The target was a DUF4287 domain-containing protein from Actinomycetes, possibly a single domain of it: MSFQAYLDNAEKQTGITPRAFLDLAAAKNLTKPGEIIAWLKEEHTLGHGHATAIARLITKGPEFIAEHHTGGAALHLDGLAARP

The starting binder was an antibody Fv: VH: EVQLVQSGAEVKKPGSSVKVSCKASGYTDKDYAISWVRQAPGQGLEWMGEIIIGLGLAYYAQKFQGRVTITADESTSTAYMELSSLRSEDTAVYYCARRLDDLTNALFYWGQGTLVTVSS VL: NFMLTQPHSVSESPGKTVTISCTRSSGSIGRSPVQWYQQRPGSAPTTVIYRNSERPSGVPDRFSGSIDSSSNSASLTISGLKTEDEADYYCQSEDVRANSLVFGGGTKLTVL

Folding the sequences together gives this model.
Amino acid sequence: MSFQAYLDNAEKQTGITPRAFLDLAAAKNLTKPGEIIAWLKEEHTLGHGHATAIARLITKGPEFIAEHHTGGAALHLDGLAARP
Amino acid sequence: EVQLVQSGAEVKKPGSSVKVSCKASGYTDKDYAISWVRQAPGQGLEWMGEIIIGLGLAYYAQKFQGRVTITADESTSTAYMELSSLRSEDTAVYYCARRLDDLTNALFYWGQGTLVTVSS
Amino acid sequence: NFMLTQPHSVSESPGKTVTISCTRSSGSIGRSPVQWYQQRPGSAPTTVIYRNSERPSGVPDRFSGSIDSSSNSASLTISGLKTEDEADYYCQSEDVRANSLVFGGGTKLTVL
Repeated sequence: MSFQAYLDNAEKQTGITPRAFLDLAAAKNLTKPGEIIAWLKEEHTLGHGHATAIARLITKGPEFIAEHHTGGAALHLDGLAARP
Repeated sequence: EVQLVQSGAEVKKPGSSVKVSCKASGYTDKDYAISWVRQAPGQGLEWMGEIIIGLGLAYYAQKFQGRVTITADESTSTAYMELSSLRSEDTAVYYCARRLDDLTNALFYWGQGTLVTVSS
Repeated sequence: NFMLTQPHSVSESPGKTVTISCTRSSGSIGRSPVQWYQQRPGSAPTTVIYRNSERPSGVPDRFSGSIDSSSNSASLTISGLKTEDEADYYCQSEDVRANSLVFGGGTKLTVL
């Protein structure tokens, strides 16, 4: 399963876009990976892989993920409805 | 049927490294984590770390940070654990194990174990 | 960062009931689900309880699990004890903030 597929599935499960997770984490001042993973699992009932993917996105940012985890392909962060 | 098959036993000298492989078969789902758990003779189970294969992301127990590297090759459904700077106390059986699914932290599928002996 | 503490050994006669405890040193036992593994000599562990109290398919209903918030512990209970139950038993939980799995020290069950 690709990095983008983890993000898409997390949105299907929670109704929350990847961009919205970034905004929520910023509003909560969550910066440490373990705290973010705990938050996602406990408050949003996400599984281990999905919580880890979102935590990586939050801690490293979308440009880092595109460079290191998708082979340079830009991530789609604004939701399933906004995709082509 | 889900199976995890590990590479064979190894005898190593202190200061060297060992790399153990774990090949999964019978799987169609690629969103799982592979954990590595070791057991010294007569001792308990000790979690070393894991990799989430689809993400290529590994996490390590603090005790092993800096000495263990966990990697995977998604195309062959194979995970690897490499332990460096081996000491006699690293003599153990090394297991790979897989979670039941993404929502469960229970290790349901276990490899047969790989004995690594570190001796002069 | 927490530890799971189990008794080193327990023993009981065939047909009786045994309980193996698993006490969490810090943070609530209820924070993360507890699993139990059985390991016979020379074999890999197998799951006998997960999510505190659920049994995988094929595990007899004489195996049960529970948690107790007042003692901050989990328990594995084996009723109708059989000689084939003689094994090492490990509890396990997740340290979510450390993103790691934690095993108890293990309990040797002897069936007299």

Heavy- and light-chain residues carry the prefixes H: and L:, target residues have none, and numbering is sequential along each chain. Structures and outcomes were all computed rather than measured, so every verdict on binding is a prediction.

The site surrounded the point where a target loop ending at Gly47 entered a helix at His48. CDR-H3 met this junction, while CDR-H2 lay along the helix at Thr52, Ala53 and Arg56 and reached Phe3, Tyr6 and His69. The light chain faced a neighbouring helix bearing Ile37, Ala38, Lys41 and Glu42. Each variant was compared with its parent, the best design at that point.

The first variant was H:Gly54Phe/H:Asp102Phe. H:Gly54 had grazed Met1 and Tyr6. H:Asp102 had rested against Gly47 and His48, hydrogen bonding to His50 and the backbone of His48 and Gly49, with its own backbone also bonded to that of His48. Predicted binding was greatly reduced. No reliable pose emerged, so there were no new contacts to interpret, and this variant could not separate the effects of the two edits.

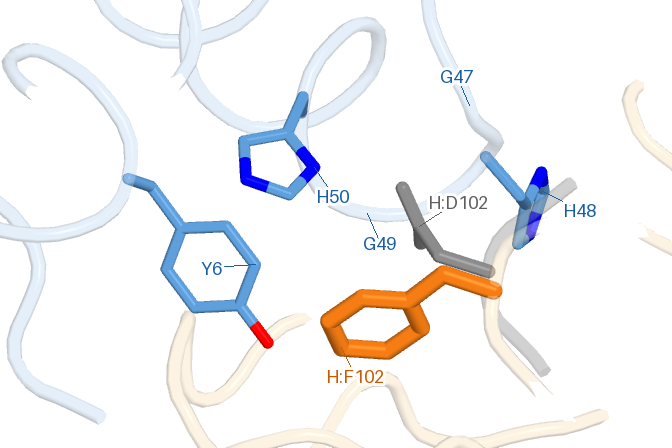
H:Asp102Phe is laid onto the parent's pose near Gly47 to His50, with the old side chain gray, the new one orange and target residues blue. In every panel, a dashed line is a polar contact in that particular model; some don't hold up in repeat predictions, and the text doesn't count them.

H:Lys30Met/H:Asp102His replaced the same aspartate along with a CDR-H1 lysine that had no consistent target contact. The modelled interface deteriorated. H:Met30 stayed clear of the target, and H:His102 kept only the backbone-to-backbone bond with His48. Losing the aspartate's side-chain bonds was a plausible cause, though the methionine may have contributed.

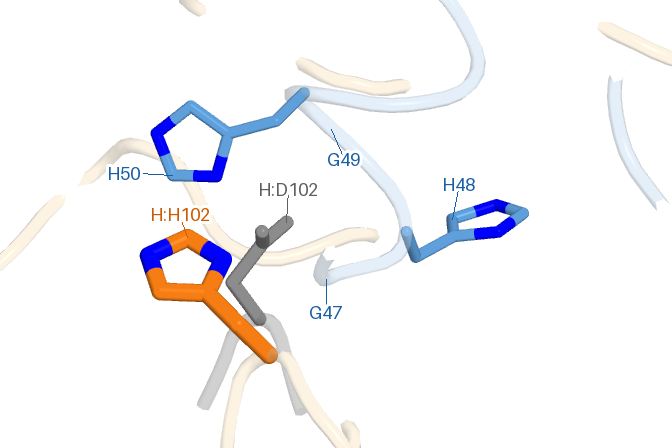
H:Asp102His is shown beside Gly47, His48, Gly49 and His50.

H:Asp102Lys, on its own, reversed the charge of the side chain that had bonded to His48, Gly49 and His50. It was predicted to impair binding. The lysine retained just the backbone bond to His48, and H:Leu55 lost contact with Thr52 and His69, although L:Arg97 gained a salt bridge to Glu35. The first turn of a helix exposes backbone NH groups, which probably suited a carboxylate better than an amine unable to accept their hydrogen bonds.

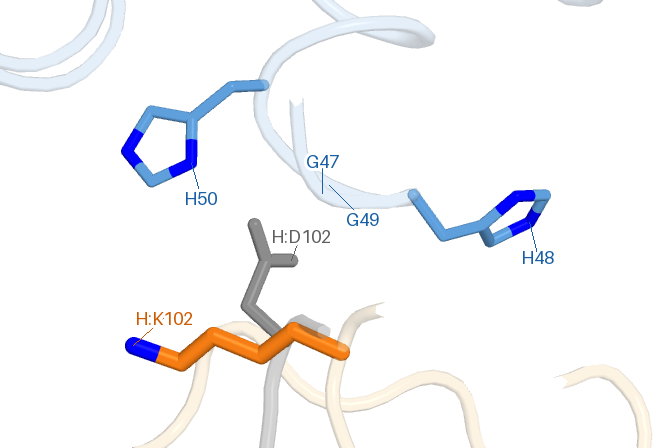
H:Asp102Lys is shown with target residues Gly47 to His50.

In H:Leu103Val/L:Arg97Gly, the leucine had brushed Thr45, Leu46 and Gly47, and the arginine had lain against Ala38. The pair was predicted to be damaging. H:Val103 made no lasting contact, and L:Gly97 only skimmed Gly34 and Glu35. H:Asp31 gained a hydrogen bond to Tyr6, but H:Leu55 lost its bond to His69 and H:Asp102 its packing against His48. Shortening both side chains may have loosened the fit, with neither edit's share established.

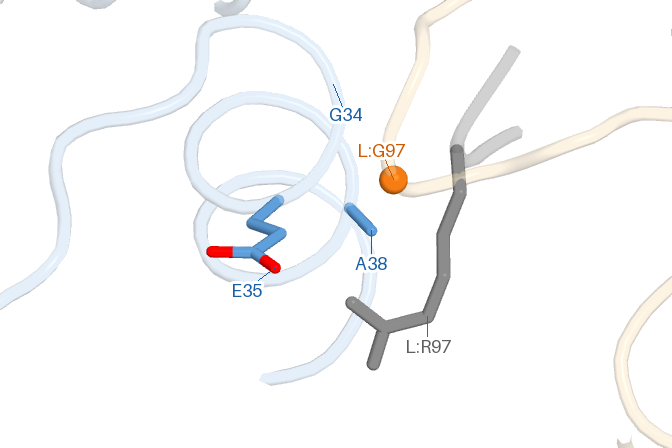
L:Arg97Gly is shown near Gly34, Glu35 and Ala38.

H:Asp102Phe was next made singly, replacing the aspartate that engaged Gly47 to His50. The modelled interface deteriorated sharply. Again the binder could not be placed with confidence, so this edit sufficed for a large loss without H:Gly54Phe. A bulky nonpolar ring probably could neither fit the start of the helix nor satisfy its hydrogen-bond donors.

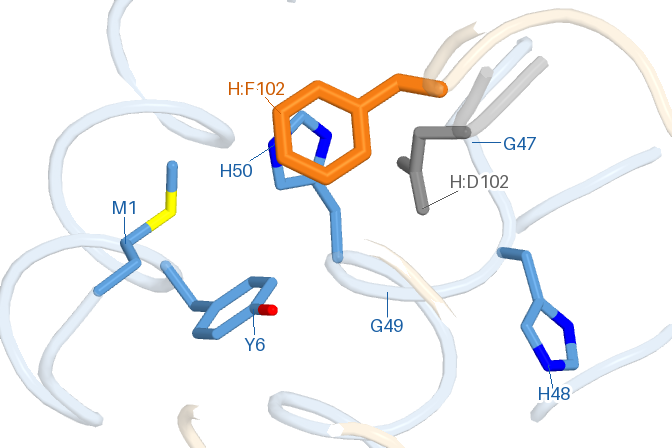
H:Asp102Phe is shown with Met1, Tyr6 and Gly47 to His50.

H:Phe108Asp/L:Asn99Gln changed a CDR-H3 phenylalanine with no regular target contact and a CDR-L3 asparagine that lightly touched Ile37 and His48. Predicted binding was improved, and this variant became the parent. L:Gln99 settled against Ile37, while H:Glu50 lost its packing on His48, H:Leu55 its bond to His69, and H:Asp102 its side-chain bond to the His48 backbone. Glutamine's extra reach may have helped, or H:Asp108 may have influenced the shape of CDR-H3, but neither edit was tested alone.

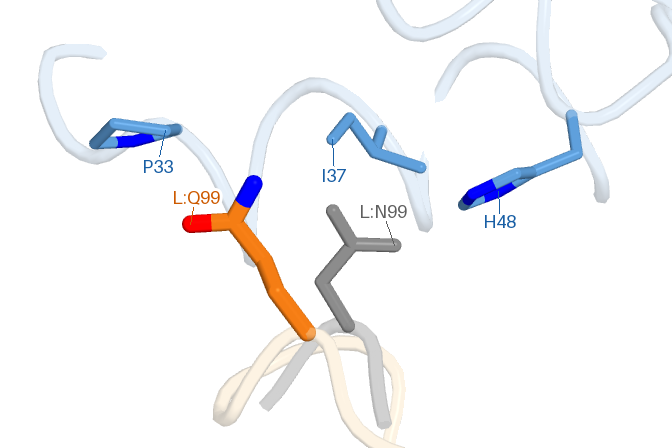
L:Asn99Gln is shown beside Pro33, Ile37 and His48.

H:Asp102Leu was made in this new parent, where the aspartate's only steady contact was its backbone bond to His48. The edit was predicted to be severely damaging. Leucine preserved that bond, and L:Val96 even added contact with Lys41, so the contacts did not explain the loss. As with phenylalanine, a hydrophobic side chain seemed poorly suited to this polar junction.

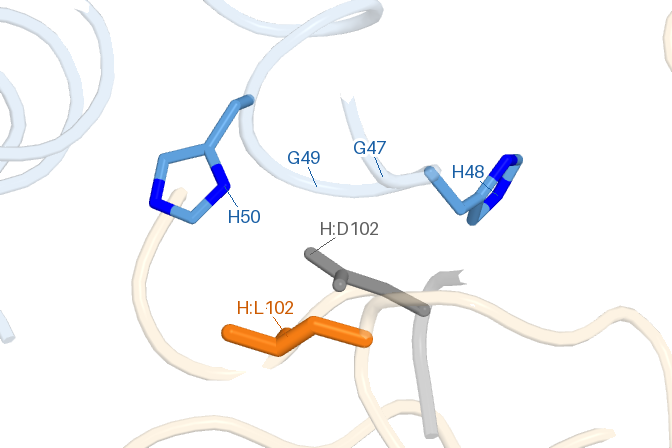
H:Asp102Leu is shown against the stretch from Gly47 to His50.

L:Gln99Trp put a large aromatic group in place of the glutamine that leaned on Ile37. Predicted binding was reduced. Tryptophan covered Pro33 and Gly34 as well as Ile37, so touching more of the target brought no benefit. The rigid ring may have been harder to accommodate than a flexible, polar amide.

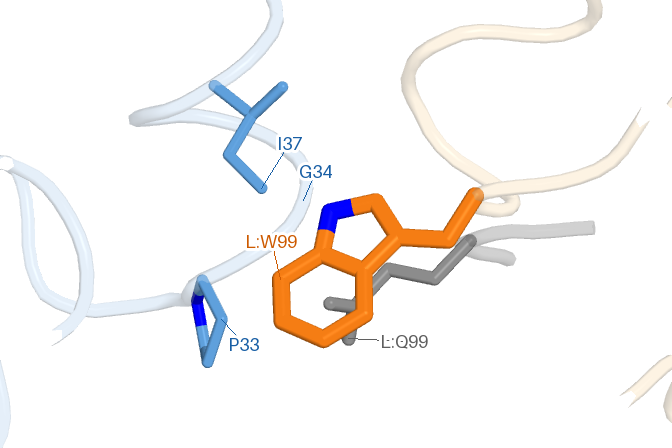
L:Gln99Trp is shown with Pro33, Gly34 and Ile37.

L:Arg97Glu reversed the charge of a residue that, in this parent, made only glancing contact with Gly34 and Glu35. It was predicted to be advantageous and was carried forward. L:Glu97 sat against Gly34, and L:Arg31 added packing against Glu42. Gly34 lay near the amino end of its helix, where negative charge is generally favorable. That might explain why glutamate helped despite the nearby Glu35, whereas the earlier variant with glycine here did not.

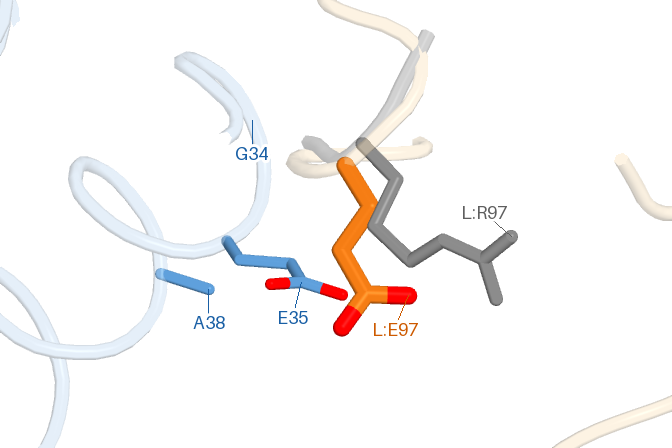
L:Arg97Glu is shown next to Gly34, Glu35 and Ala38.

H:Leu55Tyr/H:Arg99Gly altered two heavy-chain loops. The leucine had nestled among Phe3, Tyr6, Thr52 and Ala53, and the arginine had packed and hydrogen bonded with His48, though close to the like charge of Lys41. Together the edits were predicted to impair binding greatly. The binder took a different pose, with H:Tyr55 on Pro33 and Gly34 and H:Gly99 off the target. Tyrosine may have been too large for the leucine's niche, and glycine removed a hold on His48; either could have displaced the binder.

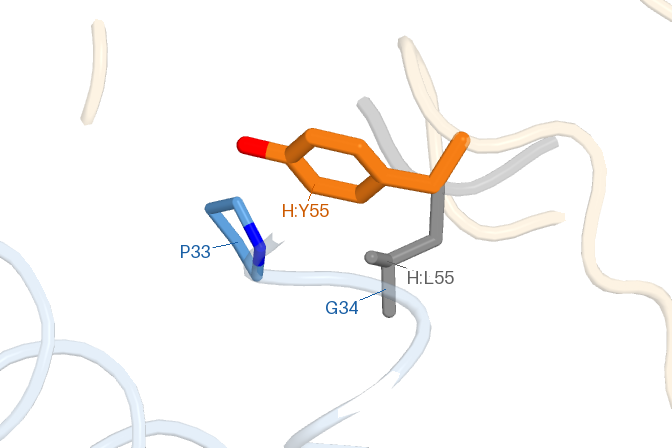
H:Leu55Tyr is shown near Pro33 and Gly34, with the parent laid onto the new pose.

H:Gly56Asp added a side chain at a CDR-H2 position that had no persistent contact. Predicted binding was essentially unchanged, and the parent was retained. H:Asp56 just reached His69, H:Leu55 recovered its backbone bond to that residue, and L:Val96 met Lys41. This edge of the site appeared to have room for aspartate without gaining much from it.

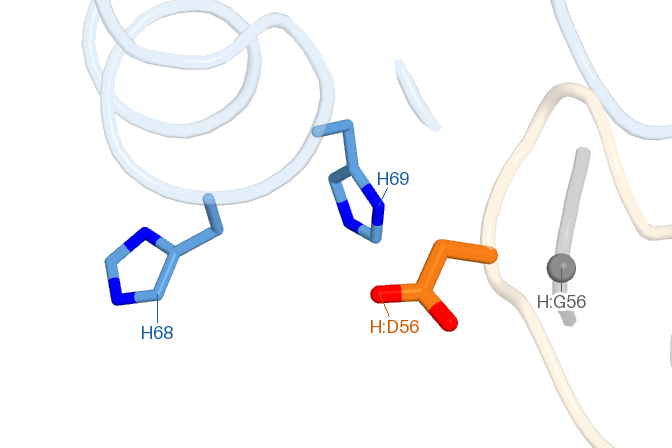
H:Gly56Asp is shown beside His68 and His69.

H:Gly54Phe/H:Leu103Gly enlarged a residue that skirted Met1 and Tyr6 and removed a side chain that rested on Thr45. The modelled interface deteriorated markedly. For all its size, H:Phe54 still only grazed Met1 and Tyr6, and H:Gly103 made faint contact with Gly47. Lost packing, a more flexible CDR-H3 or strain from replacing the CDR-H2 glycine could each have contributed.

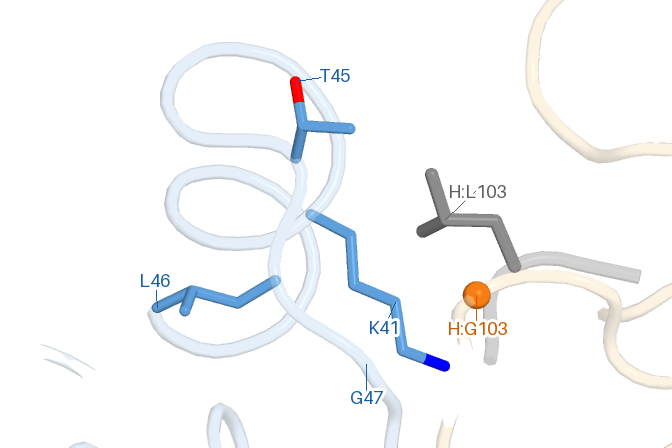
H:Leu103Gly is shown with Lys41, Thr45, Leu46 and Gly47.

H:Asp31Ile/H:Asp102Ser removed two carboxylates, the first from a residue lying against Met1 and Tyr6, the second from one bonded through its backbone to His48. Predicted binding was much reduced. H:Ile31 lost touch with the target, while H:Ser102 lay against Gly47 and made backbone bonds with Gly47 and His48. The neighbouring H:Asp101 lost its packing on Gly49 and its bonds to the His48 and Gly49 backbone. Some of the damage therefore seemed indirect, though it could not be assigned to either edit.

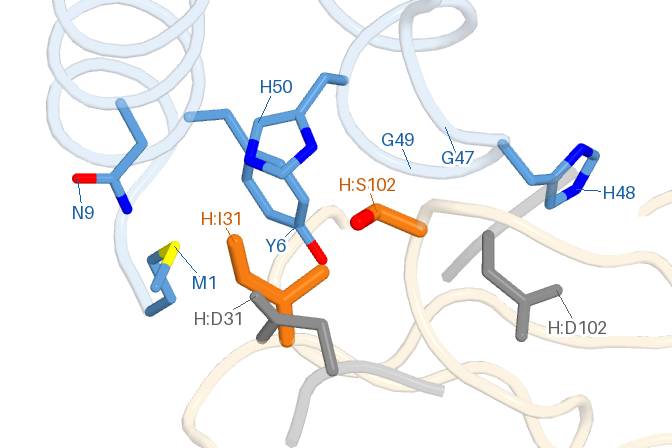
H:Asp31Ile and H:Asp102Ser are shown with Met1, Tyr6, Asn9 and Gly47 to His50.

In H:Asp101Ser/L:Gln99Tyr, the aspartate had touched Gly47 and Gly49 and hydrogen bonded to His50 and the backbone of His48 and Gly49, while the glutamine had contacted Ile37. The combination was predicted to be highly damaging. H:Ser101 made only a backbone bond with His48, and L:Tyr99 spread over Gly34, Ile37 and His48, hydrogen bonding to the last. Among other shifts, H:Asp31 left Met1 and bonded to His50, and H:Ile52 parted from His48. The new contacts probably could not replace a carboxylate at the helix start, though tyrosine, like tryptophan before it, may have carried its own cost.

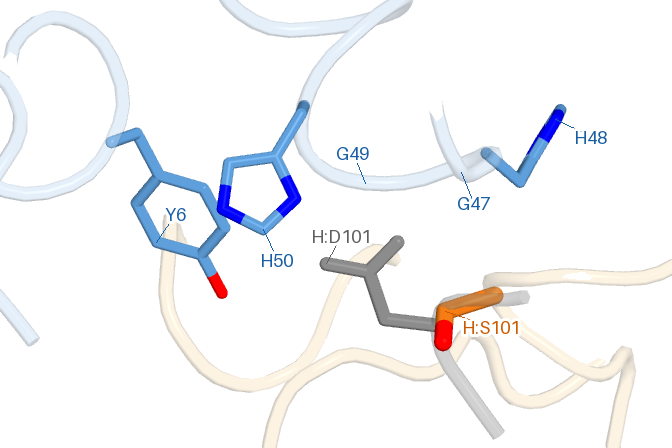
H:Asp101Ser is shown near Tyr6 and Gly47 to His50.

H:Asp29Phe/H:Gly56Asp changed two residues that had no sustained contact with the target. The modelled interface improved, and both edits passed into the parent. H:Phe29 remained off the target, while the backbones of H:Asp56 and H:Leu55 bonded to His69. H:Asp31 traded its packing on Met1 and Tyr6 for a bond to the Met1 backbone, and H:Tyr59 bonded to His48 as H:Ile52 withdrew from it. Since H:Gly56Asp alone had merely been tolerated, the gain appeared to need H:Phe29, perhaps through a reshaping of CDR-H1. Whether it also needed H:Asp56 was not tested.

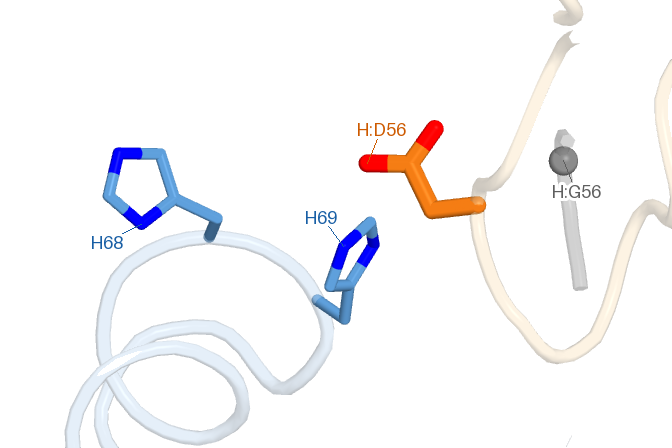
H:Gly56Asp is shown with target residues His68 and His69.

H:Ile52Glu introduced a charge where isoleucine had pressed against Thr52. It was predicted to impair binding severely. H:Glu52 hydrogen bonded to Tyr6 instead, H:Tyr59 gave up its His48 bond and moved against Thr52, and H:Asn105 bonded to Lys41. These new bonds probably did not repay the loss of nonpolar packing and the cost of partly burying a carboxylate.

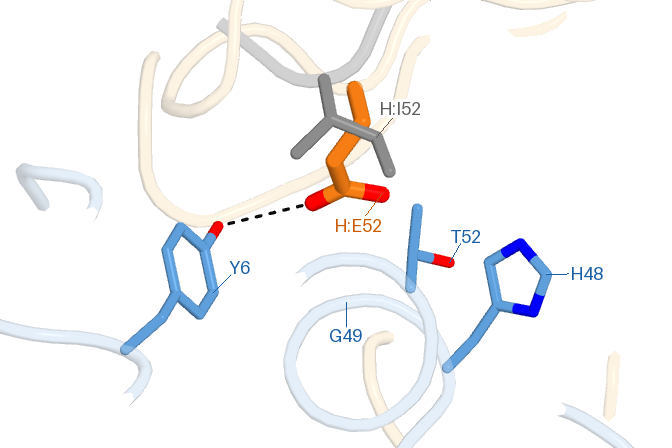
H:Ile52Glu is shown among Tyr6, His48, Gly49 and Thr52.

The best design overall carried H:Asp29Phe/H:Gly56Asp/H:Phe108Asp/L:Arg97Glu/L:Asn99Gln. Its interface was modelled with confidence, and its predicted binding was greatly improved over the start.

Its sequence was: VH: EVQLVQSGAEVKKPGSSVKVSCKASGYTFKDYAISWVRQAPGQGLEWMGEIIIGLDLAYYAQKFQGRVTITADESTSTAYMELSSLRSEDTAVYYCARRLDDLTNALDYWGQGTLVTVSS VL: NFMLTQPHSVSESPGKTVTISCTRSSGSIGRSPVQWYQQRPGSAPTTVIYRNSERPSGVPDRFSGSIDSSSNSASLTISGLKTEDEADYYCQSEDVEAQSLVFGGGTKLTVL

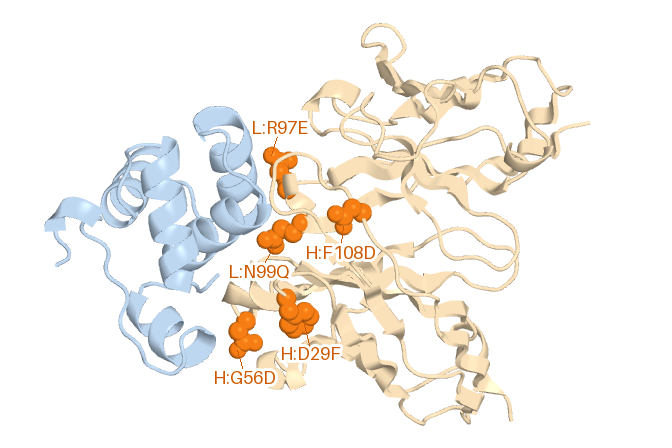
The final complex is shown with the target pale blue, the binder pale orange and the side chains that differ from the start as orange spheres.

The predictions favored, most consistently, an acidic CDR-H3 at the helix start from His48 to His50. In the best design H:Asp101 bonded to His50 and the Gly49 backbone, and H:Asp102 paired its backbone with that of His48. Every variant replacing either fared worse. H:Glu50, H:Tyr59 and H:Arg99 gave His48 further polar partners. Beside them, the models favored aliphatic side chains: H:Ile52 on Thr52, H:Leu55 among Phe3, Tyr6, Thr52 and Ala53, and H:Leu103 on Lys41 and Thr45, though both leucines were changed only in paired edits.

On the light chain, the predictions favored L:Glu97 at Gly34 and the flexible amide of L:Gln99 at Ile37. The salt bridges from L:Arg31 to Glu42 and L:Glu94 to Lys41 were present in the best design but never probed, as were H:Leu57 on Arg56 and His69 and L:Val96 on Ile37 and Ala38. The predictions argued against hydrophobic or positive replacements for H:Asp102, a carboxylate in place of H:Ile52 and large aromatics in place of L:Gln99. Less certainly, they also disfavored aromatics in place of H:Gly54 or H:Leu55, and any trimming of H:Arg99 or H:Leu103.